# Shaping an antibody against the sigma-G inhibitor Gin

This site on Gin, the inhibitor of sigma-G from Peptococcaceae, is mostly loop, with exposed backbone and small hydrophobic groups set among arginines and glutamines. An antibody Fv has to cover the greasy parts while giving the polar ones a substitute for water. The structures and outcomes here are all computed, so experiments could tell a different story.

Target, possibly one domain of the protein: MRAEVYPVCRQCGQVPRYGLFDGFRIHGNFFCTECQERLLSAEIGSPFYLAMAAGLKEALRQKRGG

Starting Fv: VH: EVQLVESGGGLVQPGGSLRLSCAASGFTISSNNLHWVRQAPGKGLEWVGLIQANKDLTIYDPKFQDRATISADNSKNTAYLQMNSLRAEDTAVYYCARFDKYHFDYWGQGTLVTVSS VL: DIQMTQSPSSLSASVGDRVTITCRASRDISDALNWYQQKPGKAPKVLIYYADNLKEGVPSRFSGSGSGTDYTLTISSLQPEDFATYYCLQYDEVPLTFGQGTKVEIK

Structure prediction before any mutation:
Amino acid sequence: MRAEVYPVCRQCGQVPRYGLFDGFRIHGNFFCTECQERLLSAEIGSPFYLAMAAGLKEALRQKRGG
Amino acid sequence: EVQLVESGGGLVQPGGSLRLSCAASGFTISSNNLHWVRQAPGKGLEWVGLIQANKDLTIYDPKFQDRATISADNSKNTAYLQMNSLRAEDTAVYYCARFDKYHFDYWGQGTLVTVSS
Amino acid sequence: DIQMTQSPSSLSASVGDRVTITCRASRDISDALNWYQQKPGKAPKVLIYYADNLKEGVPSRFSGSGSGTDYTLTISSLQPEDFATYYCLQYDEVPLTFGQGTKVEIK
């Protein structure tokens, strides 16, 4: 199934193969499923973990539509 | 040091085809997000498409979908843009660029394609 | 597709002037916006990313602001080396789209 919309992931800058349903948005900020899965297996305190956590926290703080 | 070098531009007749190359050094194309952007003389920047080679994914602006193909050869660390059915409006400098998390962090110098009879 | 409307198309200003360039997106792009500078014969280079983050090595006279659909690049005190064309880029979704560009000329 081809996606009609290809968002750009806020965490990695890549486009998810399956479009909007291959990730989630927090106040308009898209995070792809691959990054979500990588976070679940990441070592706490690793560079990836810290960057992802910061990005999610910033998205939650924004409280704007989108 | 990260570097991108485009090549393969030149003079082509209308209806012709051309394959542009983007040779990368200082990083691997297979684990990065590489885009093609063009600019007609005296005009603005126009996005053509991208390749994410590690995901076997290519995406194009719809206006190029039927006549452009982006590919990569990981063993040569080189990406390609094949354009077919060229027209005068395709005359432009073609850039390849790496998209980091938030922005294009490295661009090549560009290669000029001139479509003229 | 997200249309980016950039204004003005060109401007002429003196060294030391404050310059403001705007971009409006056809929908909310959630700060997924860059500003690029391009000098003749050269590839673009990023000045501002994620709406208001100054790229390392870019002079502090450049700043970005805005949210939602309306974004602004400001040059607080124009210098002779700032003669260039400036583009905004949205990266909220593909196809990525640039504004039409603003040519800044120094008097």
């Amino acid at each position: 199934m081809r996606a009609e919309v290809y968002p750009v992931c806020r965490q990695c800058g890549q486009v998810p193969r399956y479009g909007l349903f291959d990730g989630f948005r927090i106040h308009g900020n898209f995070f792809c499923t691959e990054c979500q899965e990588r976070l679940l297996s990441a070592e706490i305190g690793s560079p990836f973990y810290l960057a992802m956590a910061a990005g999610l926290k910033e998205a939650l703080r924004q409280k704007r539509g989108g | 040091e990260v570097q991108l070098v485009e090549s393969g531009g030149g003079l082509v007749q209308p209806g012709g085809s051309l394959r542009l190359s983007c040779a990368a050094s200082g990083f691997t194309i297979s684990s990065n997000n590489l885009h093609w952007v063009r600019q007609a003389p005296g005009k603005g920047l126009e996005w053509v498409g991208l390749i994410q080679a590690n995901k076997d994914l290519t995406i194009y602006d719809p206006k190029f979908q039927d006549r452009a193909t982006i590919s990569a050869d990981n063993s040569k660390n080189t990406a390609y843009l094949q354009m077919n059915s060229l027209r005068a409006e395709d005359t432009a400098v073609y850039y390849c660029a790496r998209f980091d998390k938030y922005h294009f962090d490295y661009w090549g110098q560009g290669t000029l394609v001139t479509v003229s009879s | 597709d997200i249309q980016m409307t950039q204004s003005p198309s060109s401007l002429s200003a003196s060294v030391g002037d404050r310059v403001t360039i705007t971009c409006r997106a056809s929908r909310d792009i959630s700060d997924a916006l860059n500003w690029y500078q391009q000098k003749p014969g050269k590839a673009p280079k990023v000045l501002i990313y994620y709406a208001d983050n100054l790229k390392e090595g870019v002079p502090s006279r450049f700043s970005g602001s805005g949210s939602g659909t309306d974004y602004t690049l400001t040059i607080s005190s124009l210098q002779p080396e700032d003669f260039a064309t400036y583009y905004c880029l949205q990266y909220d979704e593909v196809p990525l789209t640039f504004g039409q560009g603003t040519k800044v000329e120094i008097k």

Numbering runs sequentially along each chain, without an antibody scheme. Binder residues are marked heavy or light, and all others are the target's. Initially the heavy chain mainly covers the loop from G13 to R17, while light CDR3 pairs with the backbone of Y6 and V8. Each variant is built on the best design so far, the incumbent.

## 1. Heavy I59→W + light E93→Y

Heavy I59 rests against target Y6 and V15, while light E93 only grazes V5 through V8. The predicted verdict on this pair is greatly reduced binding. No reliable pose emerges; the rings may be too bulky, but neither can be blamed alone. The starting design stays.

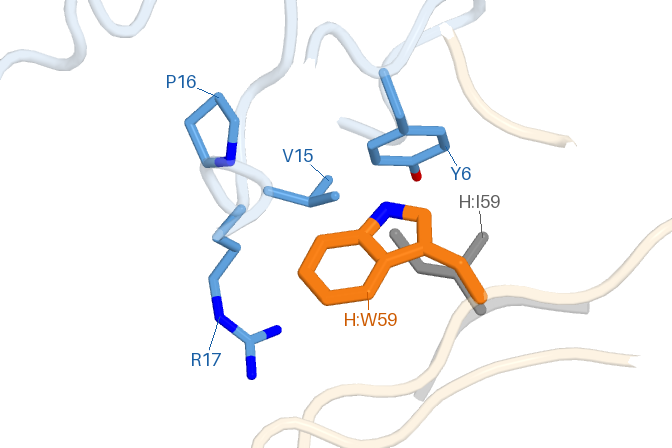
Heavy I59→W overlaid on the earlier pose, with the old side chain gray, the new one orange, and target Y6, V15, P16 and R17 blue. In every panel, a dashed line is a polar contact in that particular model; the text follows the consensus of the predictions, so the two can differ.

## 2. Heavy N33→H + heavy Y102→D

Heavy N33 hydrogen-bonds to the backbone of target G13, and heavy Y102 hardly reaches R10. The expected effect on affinity is detrimental, so both swaps are dropped. The complex cannot be placed with confidence, which leaves the cause open.

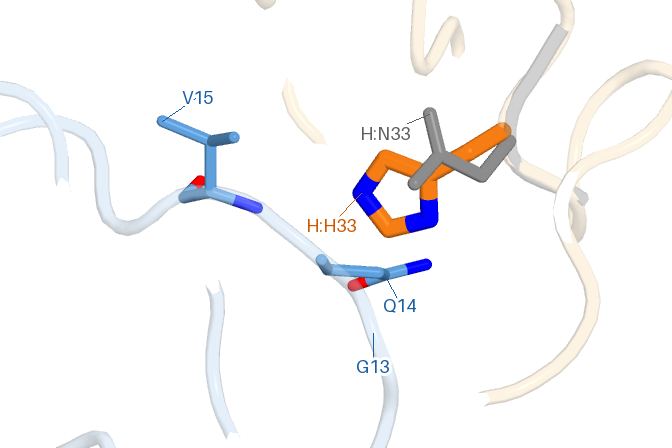
Heavy N33→H overlaid on the earlier pose, beside target G13, Q14 and V15.

## 3. Heavy Y102→A + light S30→H

Heavy Y102 brushes target R10; light S30 bonds to R10 through its own backbone and lies against G28. In this variant, modelled recognition is far poorer than in the incumbent. There is no dependable geometry to show which swap does the damage.

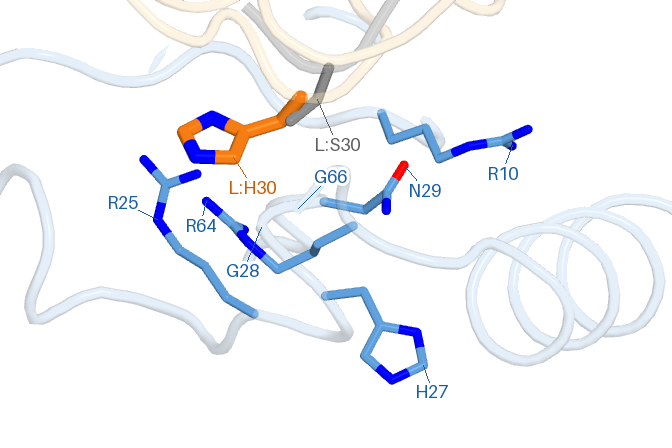
Light S30→H among target R10, H27, G28, N29 and R64.

## 4. Heavy I59→T + light V94→S

Heavy I59 touches target Y6 and V15, and light V94 both leans on Y6 and pairs with its backbone. The computed verdict is sharply reduced binding. The pose is uncertain, but two smaller, more polar side chains would plausibly strip hydrophobic cover from the same tyrosine.

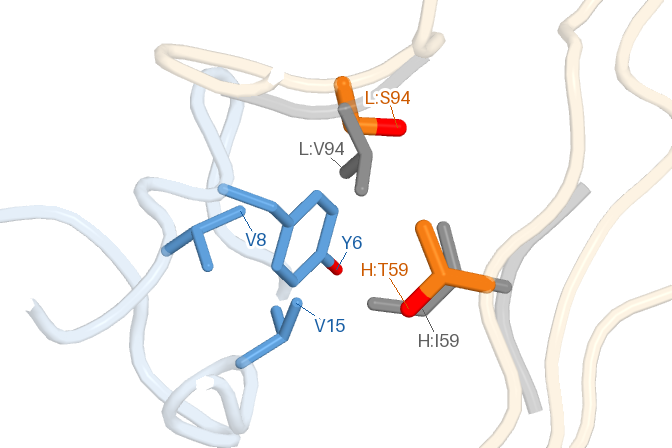
Heavy I59→T + light V94→S overlaid on the earlier pose, with target Y6, V8 and V15.

## 5. Heavy L57→F

Heavy L57, in CDR2, lies against target V15 and R17. The predicted effect on affinity is beneficial, and this variant becomes the incumbent.

Phenylalanine keeps those partners and reaches Y6 and P16, although heavy Q52 and heavy I59 lose their packing against V15. The swap stands alone, so it earns the credit. A broad, flat ring probably spans this patch better than leucine can.

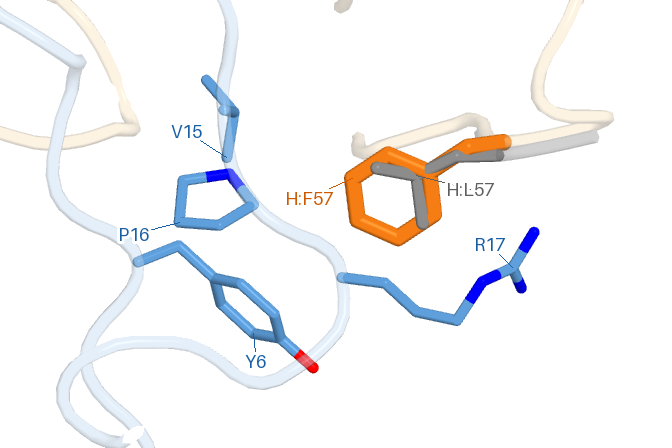
Heavy L57→F with target Y6, V15, P16 and R17.

## 6. Heavy D56→N + light D92→P

The backbone of heavy D56 bonds to target R17. Light D92 pairs with the V8 backbone and, in the incumbent, forms salt bridges with R10 and R25. Predicted recognition falls far below the incumbent's.

No trustworthy pose results. Proline removes the charge facing those arginines and restricts the backbone, making it my main suspect, though the heavy swap may contribute.

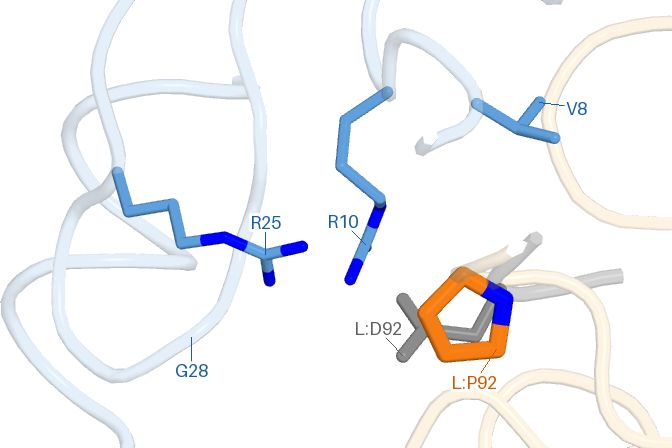
Light D92→P with target V8, R10, R25 and G28.

## 7. Heavy N33→L + light S30→L

Both original residues are small and polar, with heavy N33 bonding to target G13 and light S30 meeting R10 and G28. The modelled verdict is much weaker binding. Leucine may fit poorly against this exposed backbone, but without a settled pose that is conjecture.

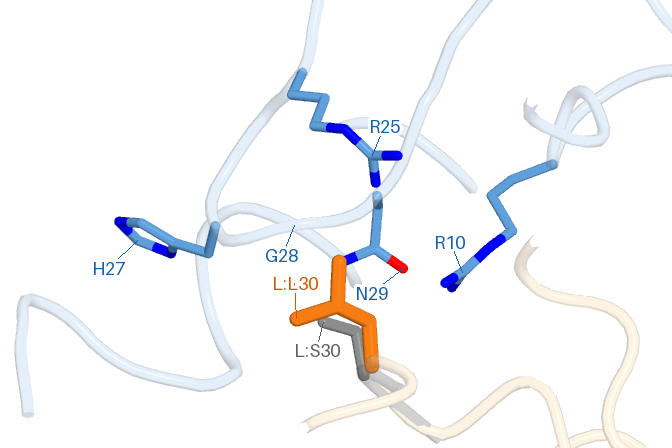
Light S30→L overlaid on the earlier pose, near target R10, H27, G28 and N29.

## 8. Heavy N33→P + heavy Y102→Q

Heavy N33 still holds the target G13 backbone, and heavy Y102 remains at the fringe of R10. The computed effect on affinity is favorable, and both swaps carry forward.

Proline trades the hydrogen bond for packing against Q14, while glutamine scarcely meets R10. Heavy Q52 and heavy I59 regain V15, light S30 bonds to the H27 backbone, and heavy K101 leaves Q11. The G13 bond thus looks dispensable. Proline may seat the loops better, though its share cannot be separated from glutamine's.

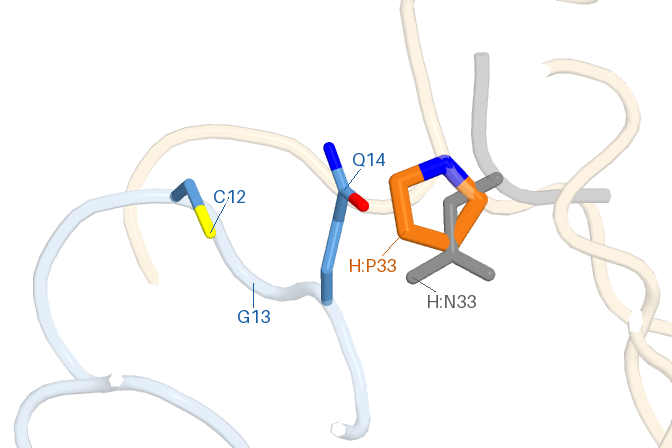
Heavy N33→P with target C12, G13 and Q14.

## 9. Light E93→D

In the incumbent, light E93 lies against target V5. With this swap, recognition is predicted to be far poorer, and no convincing complex forms. The charge is unchanged, so the lost methylene may matter for covering V5, or aspartate may disturb the backbone pairing on either side.

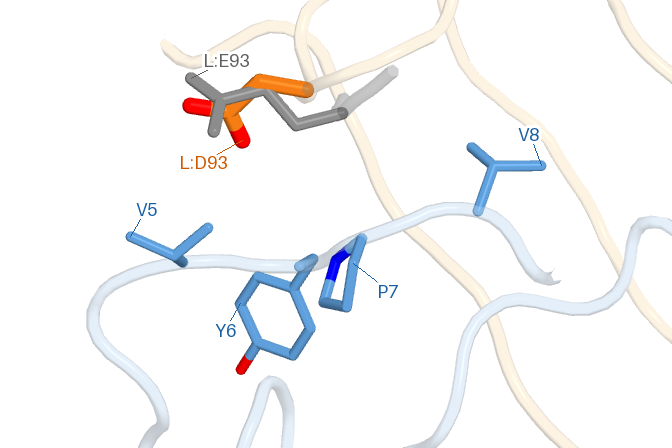
Light E93→D overlaid on the earlier pose, along target V5, Y6, P7 and V8.

## 10. Light A32→K

Light A32, in CDR1, makes only glancing contact with target R10. The predicted verdict is severely reduced binding. The pose is unresolved, but a long cation beside that arginine could bring both crowding and repulsion.

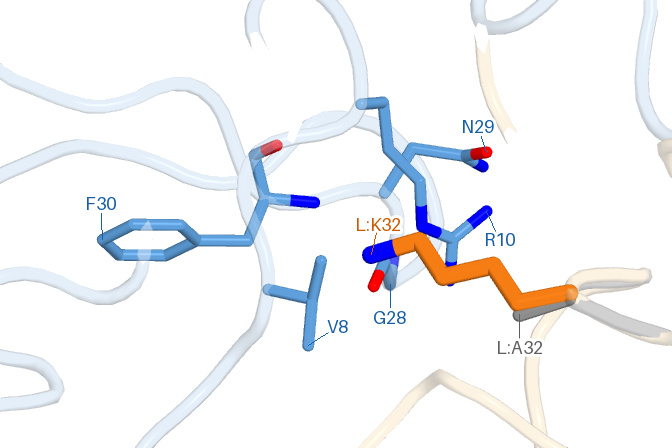
Light A32→K overlaid on the earlier pose, near target V8, R10, G28 and N29.

## 11. Heavy D56→K + light V94→D

Heavy D56 now just skims target R17, while light V94 holds Y6 by packing and backbone pairing. The expected effect on affinity is strongly detrimental. With no firm pose, two explanations remain plausible: lysine approaches a like charge, and aspartate must shed water to occupy a hydrophobic spot.

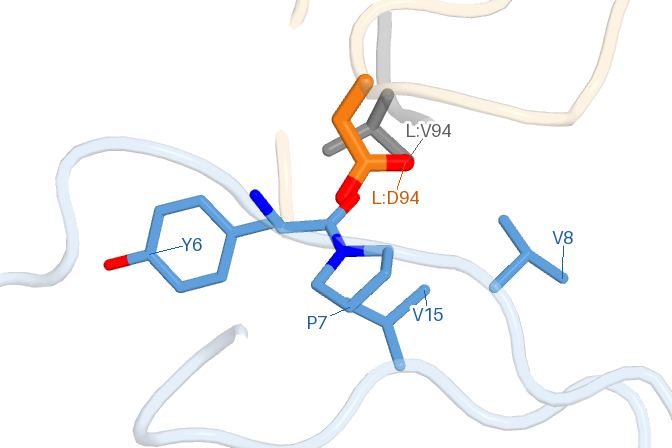
Light V94→D overlaid on the earlier pose, with target Y6, P7, V8 and V15.

## 12. Light S30→Y + light Y50→W

Light S30 bonds to target R10 and the H27 backbone and touches G28. Light Y50 bonds to N29 and Q62 and rests on E58. Modelled recognition improves over the incumbent, and the pair is kept.

Light Y30 retains R10 and G28, gives up H27 and lies against R64. Light W50 keeps N29 and E58, loses Q62 and reaches G55 in the helix. Heavy K101 also gains a backbone pairing with G13. Added aromatic surface seems to outweigh the lost hydrogen bonds, though either swap could be responsible.

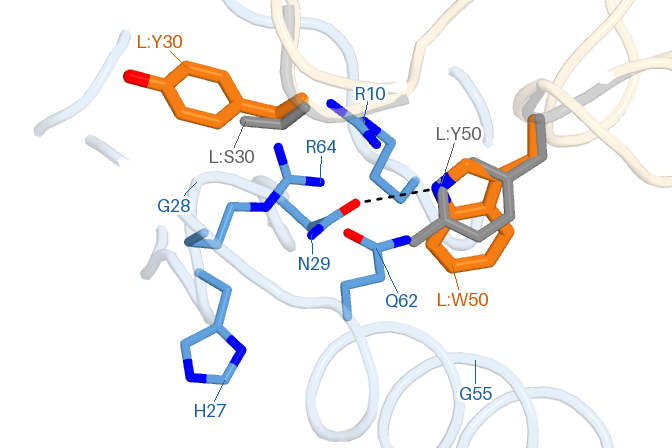
Light S30→Y + light Y50→W with target R10, G28, N29, G55, Q62 and R64.

## 13. Heavy F57→W + heavy I59→S

Both residues cover target Y6 and V15, and heavy F57 also meets R17. The computed verdict is reduced binding, so the incumbent stands.

Tryptophan finds no new partner, and serine has no persistent contact. Losing the isoleucine's packing is the likely cost, which a new bond from heavy N54 to Q14 apparently does not repay.

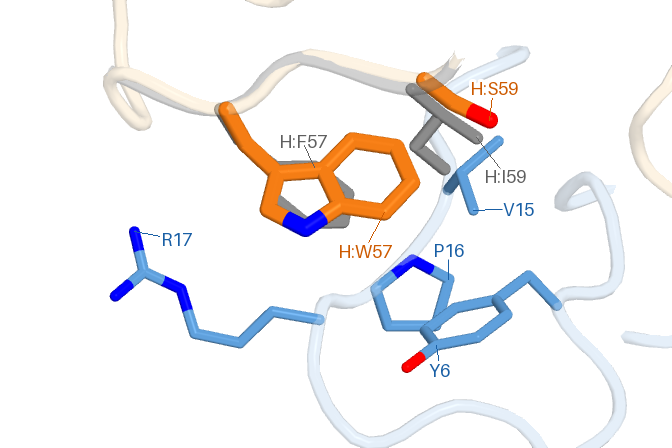
Heavy F57→W + heavy I59→S with target Y6, V15, P16 and R17.

## 14. Light L96→H

Light L96, in CDR3, is only just within reach of target V8. Essentially no effect on affinity is expected, and leucine stays. Histidine is equally peripheral, which may explain the tolerance. Light I29 loses a backbone bond to R10 and light D31 its packing on Q62, at no evident cost.

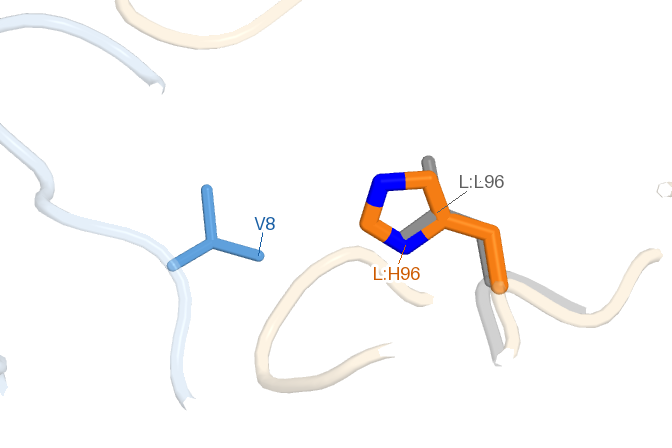
Light L96→H beside target V8.

## 15. Heavy F99→W

Heavy F99, in CDR3, sits against target V8 and G13. Predicted recognition is about equal to that of the incumbent, which is retained.

Tryptophan keeps only G13, and heavy K101 loses its backbone pairing there. Meanwhile light W50 reaches R10 and light D52 forms a salt bridge with R61, so gains and losses may cancel.

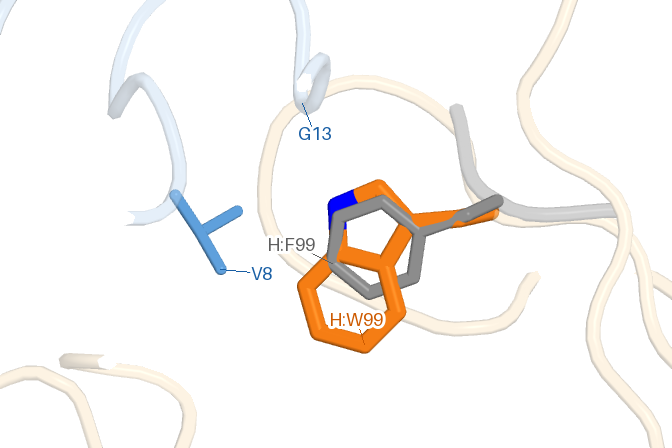
Heavy F99→W with target V8 and G13.

## 16. Heavy I59→L + light E93→V

Heavy I59 covers target Y6 and V15, and light E93 touches V5. The predicted verdict is improved binding, and both swaps are adopted.

Leucine preserves the same contacts, valine covers P7 as well as V5, and light W50 settles against R10. A compact hydrophobe plausibly suits this nonpolar stretch, consistent with aspartate's poor showing, but the leucine may share the credit.

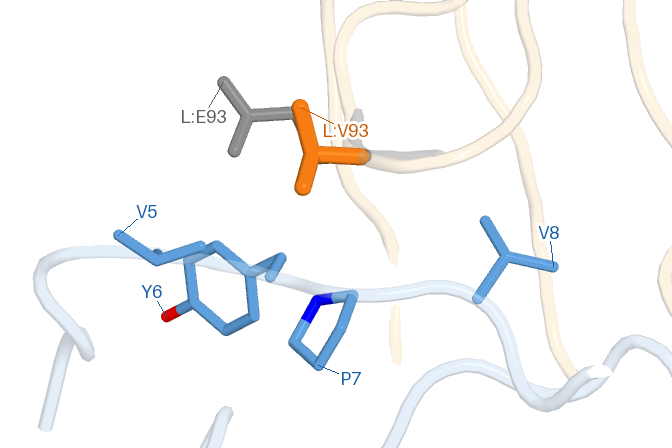
Light E93→V along target V5, Y6, P7 and V8.

## What this target wants

The overall best is variant 16, predicted to bind far better than the start, with a confidently modelled interface. It carries heavy N33→P + L57→F + I59→L + Y102→Q and light S30→Y + Y50→W + E93→V.

Final Fv: VH: EVQLVESGGGLVQPGGSLRLSCAASGFTISSNPLHWVRQAPGKGLEWVGLIQANKDFTLYDPKFQDRATISADNSKNTAYLQMNSLRAEDTAVYYCARFDKQHFDYWGQGTLVTVSS VL: DIQMTQSPSSLSASVGDRVTITCRASRDIYDALNWYQQKPGKAPKVLIYWADNLKEGVPSRFSGSGSGTDYTLTISSLQPEDFATYYCLQYDVVPLTFGQGTKVEIK

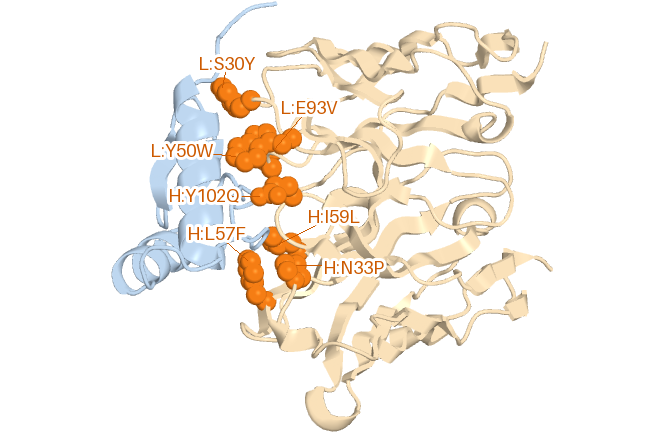
The whole final complex, with the target pale blue, the binder pale orange and side chains that differ from the start as orange spheres.

The predictions favor hydrophobic cover over target V5, Y6, P7 and V15: phenylalanine at heavy 57, leucine or isoleucine at heavy 59, and valines at light 93 and 94. Only the phenylalanine's benefit is isolated. As pairs, they also favor tyrosine at light 30 with tryptophan at light 50, and proline at heavy 33 with glutamine at heavy 102, which ends up bonding to the R10 backbone.

A persistent polar framework surrounds this packing. Light D92 and light V94 pair with the target backbone, the light D92 carboxylate meets R10 and R25, heavy Q52 bonds to the V15 backbone, and heavy K55 engages Q14, R17 and E34.

The predictions argue directly against lysine at light 32 and aspartate at light 93. From paired swaps, they less certainly disfavor proline at light 92, polar residues at light 94, and small polar or very bulky ones at heavy 59.